# Side chains at the interface of a minibinder and a DUF1508 protein

A tyrosine on a loop is the landmark of this site on a DUF1508 domain-containing protein from Cytophagales. The site also includes strand residues, some hydrophobic and some charged. Every structure and outcome here is a computed prediction, and none comes from an experiment.

The target sequence, possibly one domain of the full protein, is: MGKFKVFKSTVNQQYFFRFNASNGEQILSSEMYTTKQNCYNGIAAVKSRAPYDSAYLRIDNPLDYRFNMISTNYQVIARSSEGYTTKVNRENAIGVVKNEAPTAPIEDLS

The starting binder, a 67-residue minibinder, is: HNSSGSGGLSDEEAEALRARMKILLQILAYLYDKLYRSPMSPKERKRLQKLARETRKAAMKVAAALQ

Structure prediction before any mutation:
């Protein structure tokens, strides 16, 4: 089962989340949030946007295929944690987010 | 063929706005990726953040015009 994880940075005391696929791969990373509530709002935004292909902005470079997730007002809400060596692997990762993120539980490790 | 004089968008105007939206979203994707991944001076970071805000505003304006 895919999972969101919430962390608090010991460097700046801000909150961030990651999304891990059911196979343990870290697929999404968030920005830093000054409050935990805003971090949770970011997760809700990812969950609500995840089913829609329009939420994914793709960045194509040879051997480094990435994506961002955006809100309906075009703000970034998450990004791919790594670059993928092929477009197919990036699209598979997007497919996992589409399928698993909407119902993924949240583990608060902050 | 006979859509002139209406208050709505012509097919040609709508196609141009969709092409513009595609370009704006490509720019946003690039800017967001640079801001997250690339080390840069504080001055350059502020410049890219301003450009991303302006690009987002332009995308919202195009989206509103297409509605």
């Amino acid at each position: 089962m895919g999972k969101f994880k919430v962390f608090k940075s010991t460097v700046n005391q801000q909150y961030f989340f990651r999304f891990n696929a059911s196979n343990g791969e870290q697929i999404l990373s968030s920005e830093m949030y000054t409050t935990k509530q805003n971090c949770y709002n970011g997760i809700a935004a990812v969950k609500s946007r995840a089913p829609y292909d329009s939420a994914y902005l793709r960045i194509d470079n040879p051997l480094d295929y990435r994506f961002n997730m955006i809100s309906t007002n075009y703000q970034v809400i998450a990004r791919s944690s790594e670059g993928y060596t092929t477009k197919v692997n990036r699209e598979n990762a997007i497919g996992v987010v589409k399928n698993e993120a909407p119902t993924a539980p949240i583990e608060d490790l902050s | 063929h006979n859509s002139s004089g209406s208050g709505g968008l012509s097919d040609e105007e709508a196609e141009a706005l969709r092409a513009r939206m595609k370009i704006l979203l490509q720019i946003l994707a690039y800017l967001y990726d640079k801001l997250y991944r690339s080390p840069m001076s504080p001055k350059e970071r502020k410049r890219l953040q301003k450009l991303a805000r302006e690009t987002r505003k332009a995308a919202m304006k195009v989206a509103a015009a297409l509605q």

The tyrosine is the target's Y74. From the binder's first helix, L25, L28 and A29 rest on target L57, with L25 also reaching Y74. Binder Y32 hydrogen-bonds to the Y74 backbone, while D33, Y36 and R37 meet target I59, R79 and the D64/R66 pair, respectively. The second helix brings R56, A59 and M60 against the Y74 loop.

All mutations are in the binder. Each trial is compared with the parent sequence, meaning the best design up to that point.

## Trial 1: D33→I + R37→E + A63→I

What happens when the first helix takes D33→I + R37→E and the second takes A63→I? The combination is predicted to impair binding severely, and no reliable complex emerges.

In the parent sequence, D33 lies against target I59, A63 grazes target Y74, and R37 forms a salt bridge with target D64. Glutamate might suit the neighboring target R66, but it would replace the attraction to D64 with repulsion. Either branched isoleucine could also crowd the interface, so the cause remains open.

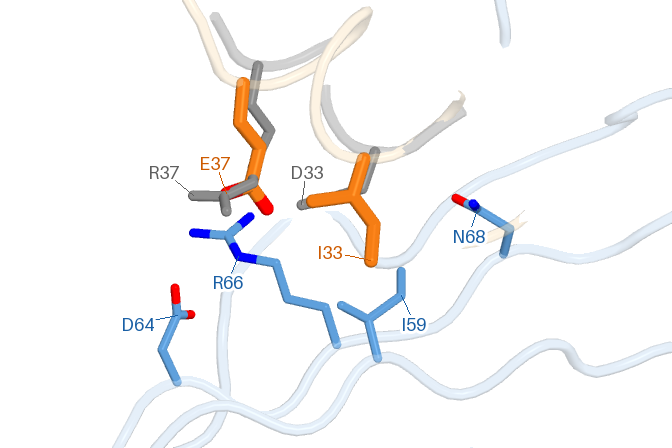
R37→E and D33→I are overlaid on the parent pose near target I59, D64 and R66, with old side chains gray, new ones orange and target residues blue. Each close-up shows one of several predicted models, with close polar atoms joined by dashes; the text goes by what most predictions agree on, which may be fewer bonds.

## Trial 2: Y36→A

How does the binder respond to Y36→A in its first helix? The mutation is expected to reduce affinity, and the binder's placement becomes uncertain.

The tyrosine ring packs against target R79, whereas alanine offers only a methyl group. This suggests that position 36 benefits from a side chain long enough to reach the arginine.

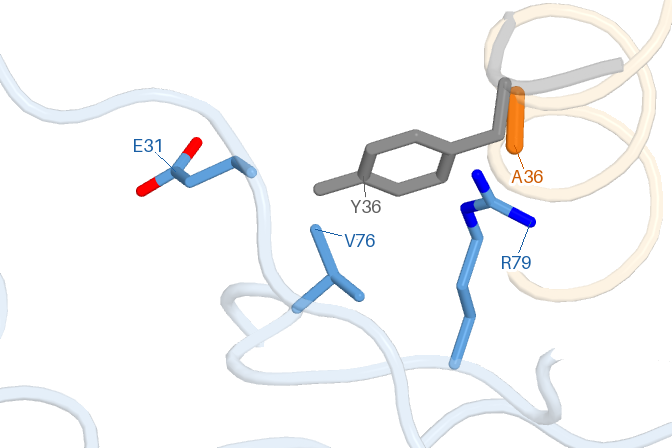
Y36→A is overlaid on the parent pose near target V76 and R79.

## Trial 3: L25→I + A29→I + R56→H

What follows from L25→I + A29→I + R56→H? A steep drop in affinity is expected, with no dependable binding arrangement.

L25 and A29 both touch target L57 from the first helix. Isoleucine is hydrophobic too, but it branches close to the backbone and may fit differently. On the second helix, histidine is shorter than R56, which hydrogen-bonds to the backbone of target N73 and lies along N73, Y74 and Q75. Any of these changes could be responsible.

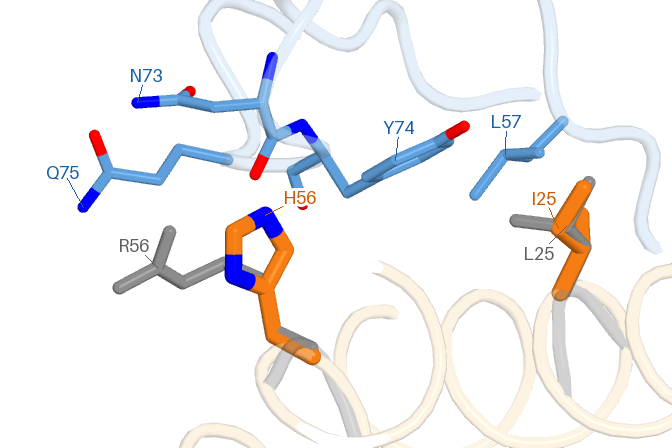
R56→H and L25→I are overlaid on the parent pose beside target L57, N73, Y74 and Q75.

## Trial 4: L28→W + Y32→F

How does L28→W + Y32→F play out on neighboring turns of the first helix? It is predicted to impair binding greatly, leaving the complex poorly defined.

Tryptophan needs much more room than the leucine resting on target L57. Phenylalanine keeps the ring that Y32 sets against target V76, but lacks the hydroxyl that could hydrogen-bond to the target's Y74 backbone. Crowding and a lost bond are both plausible explanations.

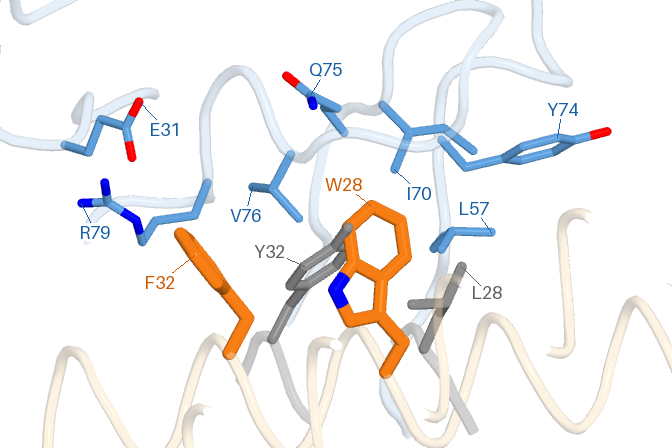
Y32→F and L28→W appear with target L57, Y74 and V76.

## Trial 5: L28→Q + R56→Q + M60→F

What is the effect of L28→Q + R56→Q + M60→F? Affinity is expected to fall sharply, and the binder finds no convincing position.

Glutamine at 28 puts a polar amide where leucine meets target L57. On the second helix, R56 and M60 both lie against target N73 and Y74. One loses charge and reach, and the other trades a flexible chain for a rigid ring. The trial cannot separate these effects.

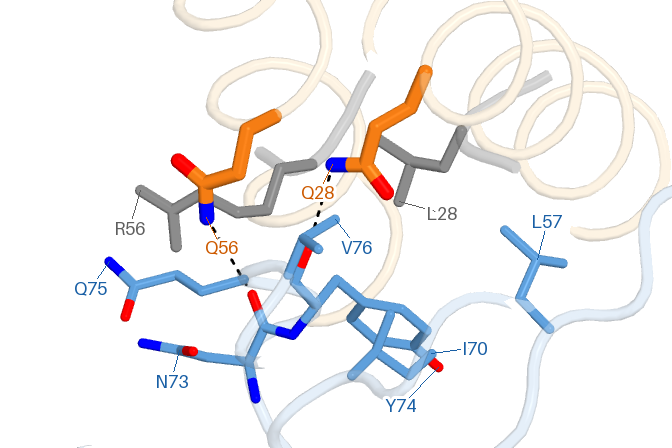
R56→Q and L28→Q are shown near target L57, N73, Y74 and Q75.

## Trial 6: M21→Y + R37→G

What does M21→Y + R37→G do to the first helix's interactions? The pair is predicted to impair binding heavily, with no trustworthy complex.

M21 only brushes target Y74, and tyrosine would put a bulkier group there. Glycine removes the side chain that pairs with target D64 and packs against target R66. It also tends to destabilize helices, so the cost could involve folding as well as contact.

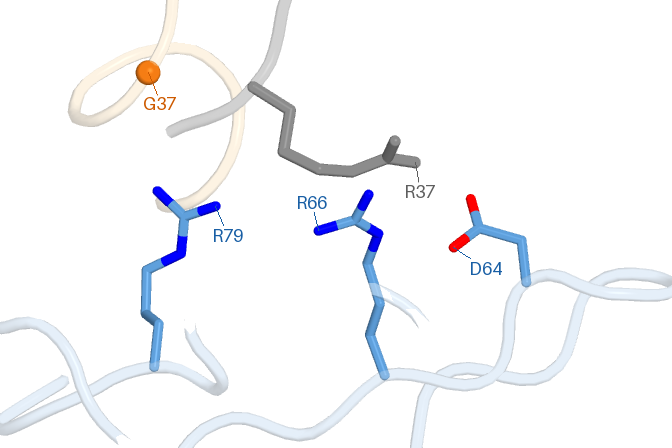
R37→G is shown with target D64, R66 and R79.

## Trial 7: L25→F + D33→H + R56→Y

How does the design fare with the three rings of L25→F + D33→H + R56→Y? They are expected to reduce affinity considerably, and the docking becomes unreliable.

L25 fits against target L57 and Y74, D33 against target I59, and R56 along the Y74 loop. Rigid rings may be hard to accommodate at these spots, and tyrosine cannot reproduce arginine's charged, flexible tip. No single mutation can be blamed.

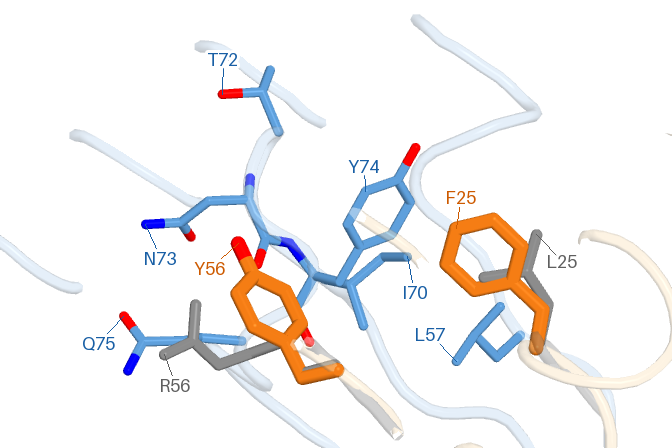
R56→Y and L25→F are overlaid on the parent pose near target L57, N73, Y74 and Q75.

## Trial 8: G5→S + A59→L

What comes of G5→S in a binder loop together with A59→L in the second helix? They are predicted to improve binding greatly, and both enter the parent sequence.

Neither glycine nor serine at 5 makes a lasting contact with the target. Position 59 packs against target Y74 before and after, but leucine offers the ring more nonpolar surface than alanine does. Fuller packing is the likelier explanation, although the two mutations are not tested separately.

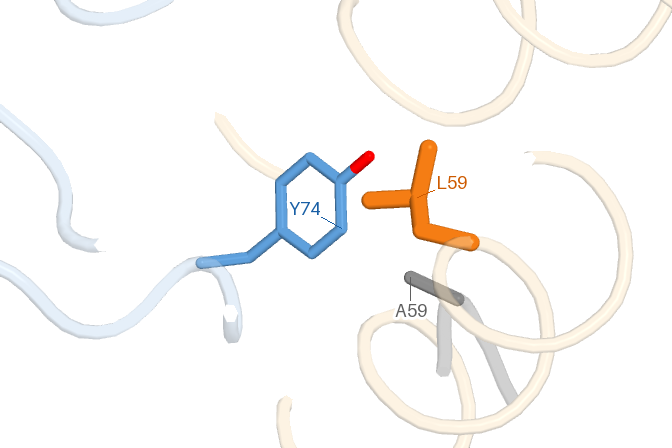
A59→L is shown beside target Y74.

## Trial 9: L28→Q

What does L28→Q do by itself? A large loss of affinity is expected, and the binder no longer has a well-defined place on the target.

Glutamine is similar to leucine in size, so polarity is the main suspect. Its amide would give up hydrogen bonds to water and get none back from target L57. This mutation alone might also account for the result of trial 5, though the parent sequence has since changed.

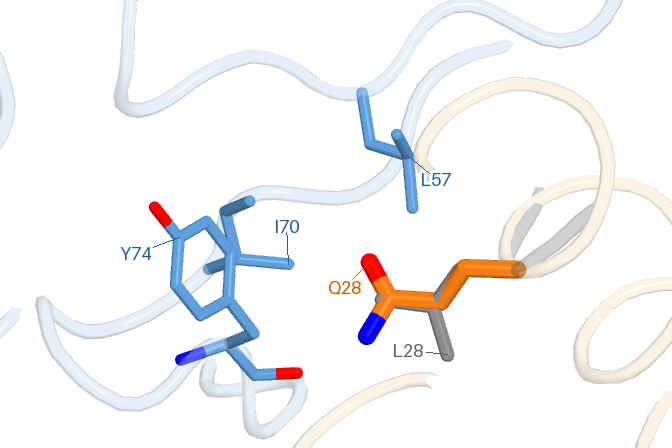
L28→Q is overlaid on the parent pose near target L57, I70 and Y74.

## Trial 10: Y36→E

How does Y36→E affect the first helix's contact with target R79? It is predicted to improve binding and is carried forward.

Glutamate packs against R79 as tyrosine does, and it adds a salt bridge. Together with the alanine result in trial 2, this suggests that the position needs reach more than an aromatic ring, and that a complementary charge helps.

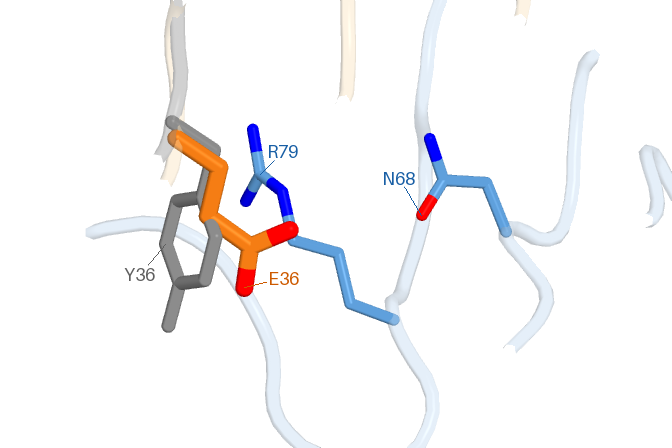
Y36→E is shown with target N68 and R79.

## Trial 11: L28→K + A29→L + Y32→F

What results from L28→K + A29→L + Y32→F in the middle of the first helix? Much lower affinity is expected, with no credible bound arrangement.

All three original residues touch target L57 in the current parent sequence. Lysine brings a charge to that nonpolar contact, leucine adds bulk where alanine fits, and phenylalanine lacks the hydroxyl suited to the target's Y74 backbone. Each is a possible source of the loss.

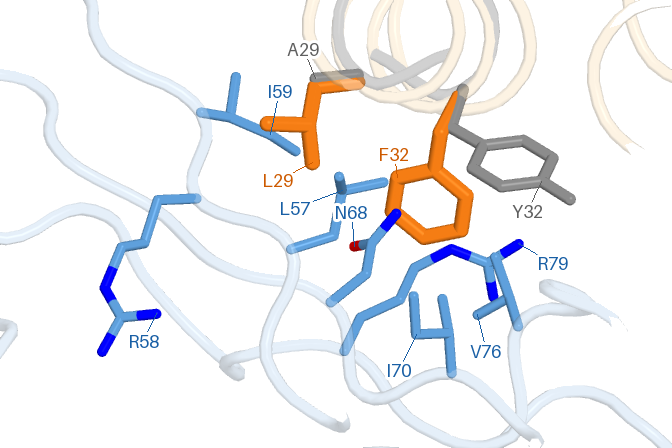
Y32→F and A29→L are overlaid on the parent pose near target L57, I59 and V76.

## Trial 12: L51→K

What is the consequence of L51→K in the second helix? The mutation is predicted to impair binding severely, and the complex becomes uncertain.

L51 has no persistent contact with the target, so the interface does not explain this. The leucine may help hold the binder's helices together, a role poorly suited to a charged lysine.

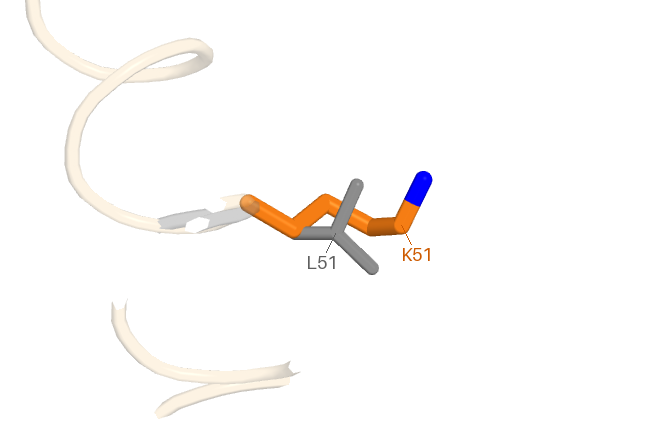
L51→K is overlaid on the parent pose, with no target residue near enough to draw.

## Trial 13: R53→A

And what about R53→A, in the same helix? It is expected to reduce affinity drastically, again without a reliable placement.

R53 makes no sustained target contact either, so the cause is unclear. Alanine generally suits helices, which leaves a lost interaction within the binder or a change in overall charge as possibilities.

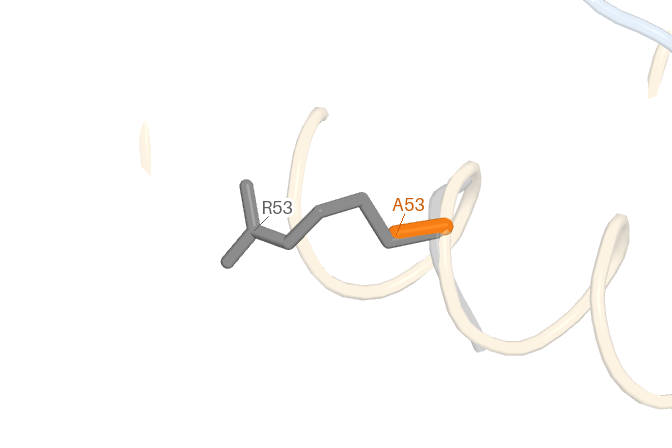
R53→A is overlaid on the parent pose, too far from the target for any of its residues to appear.

## Trial 14: M21→H + K22→R + L31→V

How does the first helix take M21→H + K22→R + L31→V? The set is expected to enhance affinity, and all three mutations join the parent sequence.

Where methionine only skims target Y74, histidine forms a hydrogen bond to it. Its compact ring carries nitrogens that can donate or accept such bonds. Positions 22 and 31 have no regular target contact before or after. The new bond is the most visible explanation, but indirect help from the other two cannot be excluded.

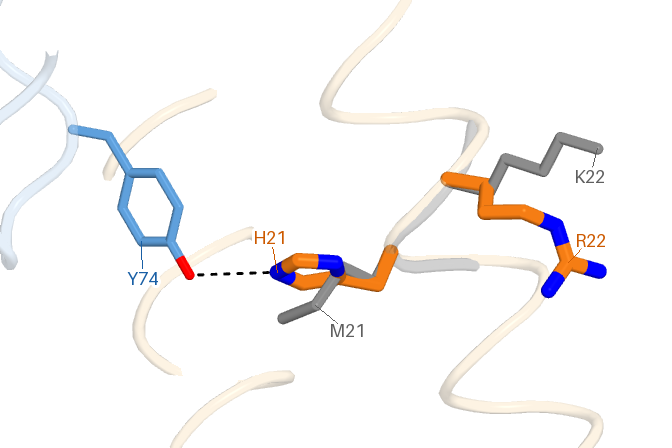
M21→H and K22→R are shown with target Y74.

## Trial 15: A29→G + L59→H

What happens with one mutation in each helix, A29→G + L59→H? Binding is predicted to be greatly impaired, with no settled position for the binder.

Glycine removes the methyl group touching target L57 and may loosen the first helix. Histidine replaces the leucine against target Y74 with a flatter, more polar group. Both could weaken hydrophobic packing, and their shares are unknown.

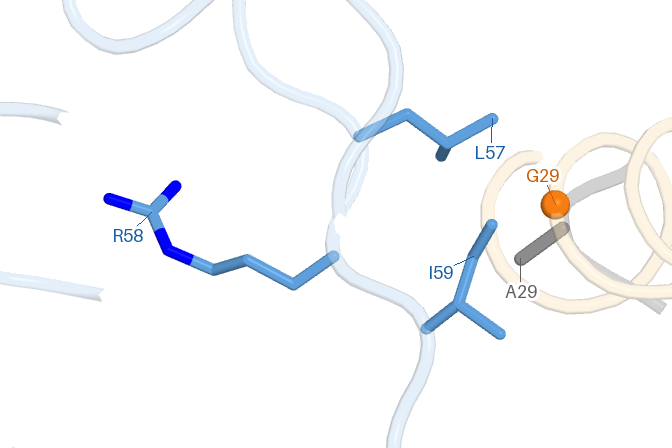
A29→G is overlaid on the parent pose beside target L57, R58 and I59.

## Trial 16: L28→N + Y32→F

What does L28→N + Y32→F mean for the interface? The pair is expected to reduce affinity sharply, and no convincing complex forms.

Asparagine sets an amide against target L57, much as glutamine would in trial 9. Phenylalanine again removes the hydroxyl of Y32. Because Y32→F has always accompanied a change at 28, its own cost cannot be read from these trials.

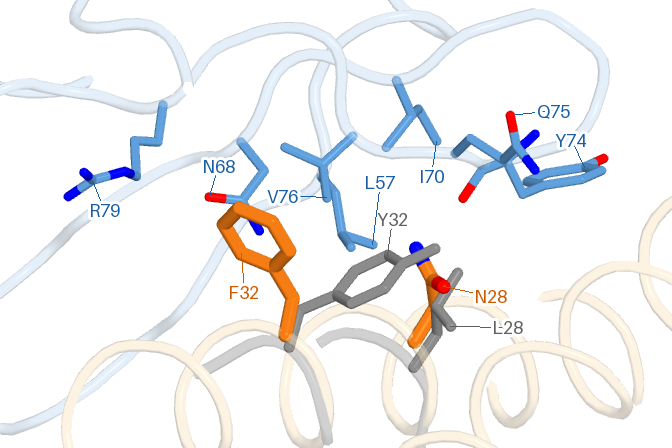
Y32→F and L28→N appear near target L57, Y74 and V76.

## Trial 17: L28→I + Y32→L + R37→Y

How does the first helix fare with L28→I + Y32→L + R37→Y? A major impairment of binding is predicted, and the arrangement of the partners is uncertain.

Isoleucine keeps position 28 hydrophobic but changes its shape against target L57. Leucine at 32 has no side-chain group to bond with the target's Y74 backbone, and tyrosine at 37 cannot form a salt bridge with target D64. Whether isoleucine alone would be tolerated is unresolved.

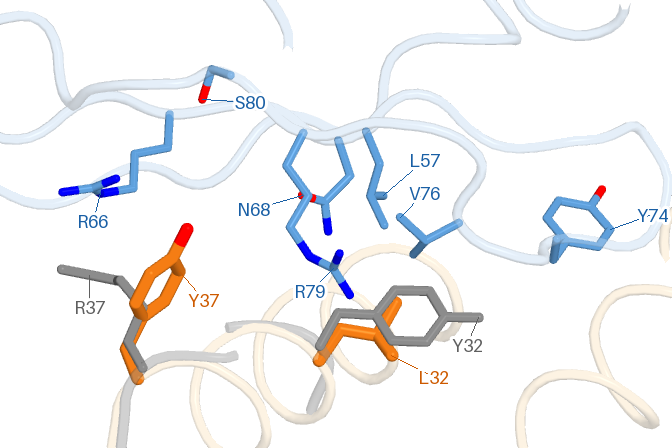
Y32→L and R37→Y are shown with target L57, R66, Y74 and V76.

## Trial 18: Y32→D

What changes with Y32→D alone? It is expected to reduce affinity, although the binder still docks.

Aspartate keeps contact with target V76 but loses both the packing on target L57 and the hydrogen bond to the target's Y74 backbone. Binder R56 now bonds to that backbone instead, apparently without making up the difference. A short, charged side chain seems unable to span the residues that tyrosine reaches.

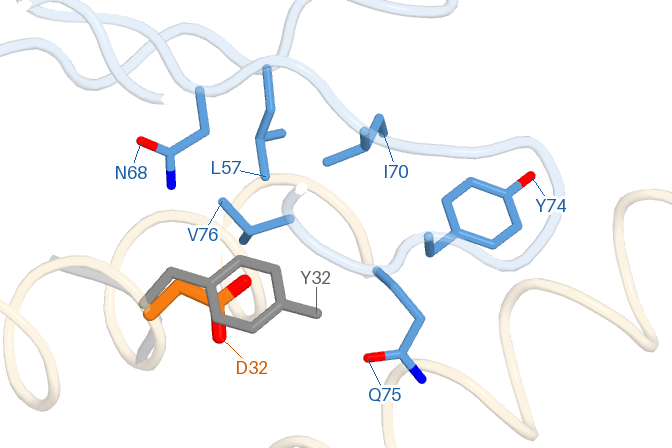
Y32→D is shown among target L57, Y74 and V76.

## Trial 19: Y32→V + R37→T

What is the outcome of Y32→V + R37→T? The pair is predicted to impair binding, and the parent sequence is retained.

Valine, like aspartate, touches only target V76, and binder R56 again bonds to the target's Y74 backbone. That nonpolar valine loses the same contacts points to the importance of tyrosine's length and hydroxyl. Threonine also gives up R37's contacts with target D64 and R66. The binder still docks, so that salt bridge appears dispensable for placement in this variant.

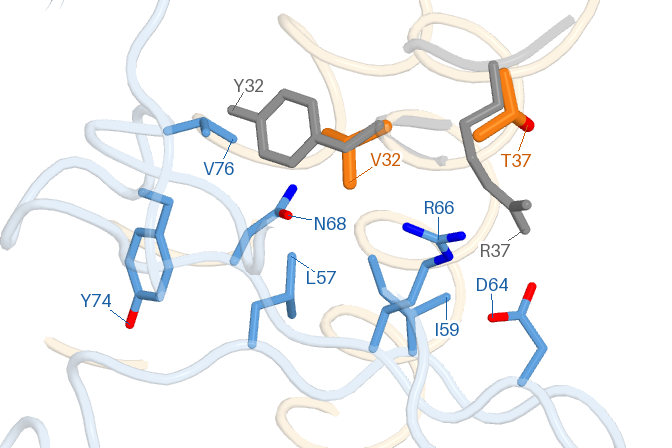
Y32→V and R37→T appear with target L57, D64, R66, Y74 and V76.

## What this target wants from a binder

The best design comes from trial 14 and carries G5→S + M21→H + K22→R + L31→V + Y36→E + A59→L. It is predicted to bind far better than the starting binder, and its interface is modelled with confidence.

Its sequence is: HNSSSSGGLSDEEAEALRARHRILLQILAYVYDKLERSPMSPKERKRLQKLARETRKALMKVAAALQ

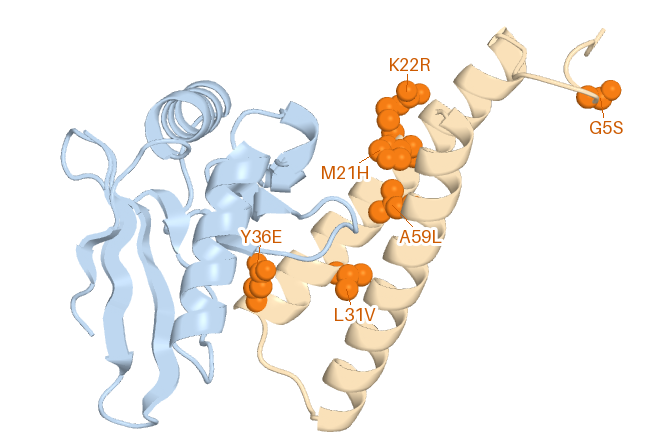
The whole final complex shows the target in pale blue, the binder in pale orange and the side chains that differ from the start as orange spheres.

The predictions favor surrounding target Y74 with nonpolar side chains and well-placed hydrogen bonds. Binder L25, L59 and M60 pack against it, R56 lies along it and target Q75, and H21 hydrogen-bonds to it. Tyrosine is favored at binder position 32, where it spans target L57 and V76 and bonds to the Y74 backbone.

Against target L57, the favored pattern is leucine at binder positions 25 and 28 and a small alanine at 29. The evidence is firmest at 28, the only one of these mutated alone.

At the charged end of the site, the predictions favor glutamate at binder position 36 beside target R79, although the final model shows only packing there, without the salt bridge seen in trial 10. They also support keeping binder R37 paired with target D64, despite the like charge of nearby R66, and D33 against target I59. Both are changed only in combination.

The changes to avoid, by these predictions, are a polar side chain at binder position 28, a short one at 32 and a cut to alanine at 36. Binder L51 and R53 are also best kept, since replacing either carries a large predicted cost even though neither holds a steady contact with the target.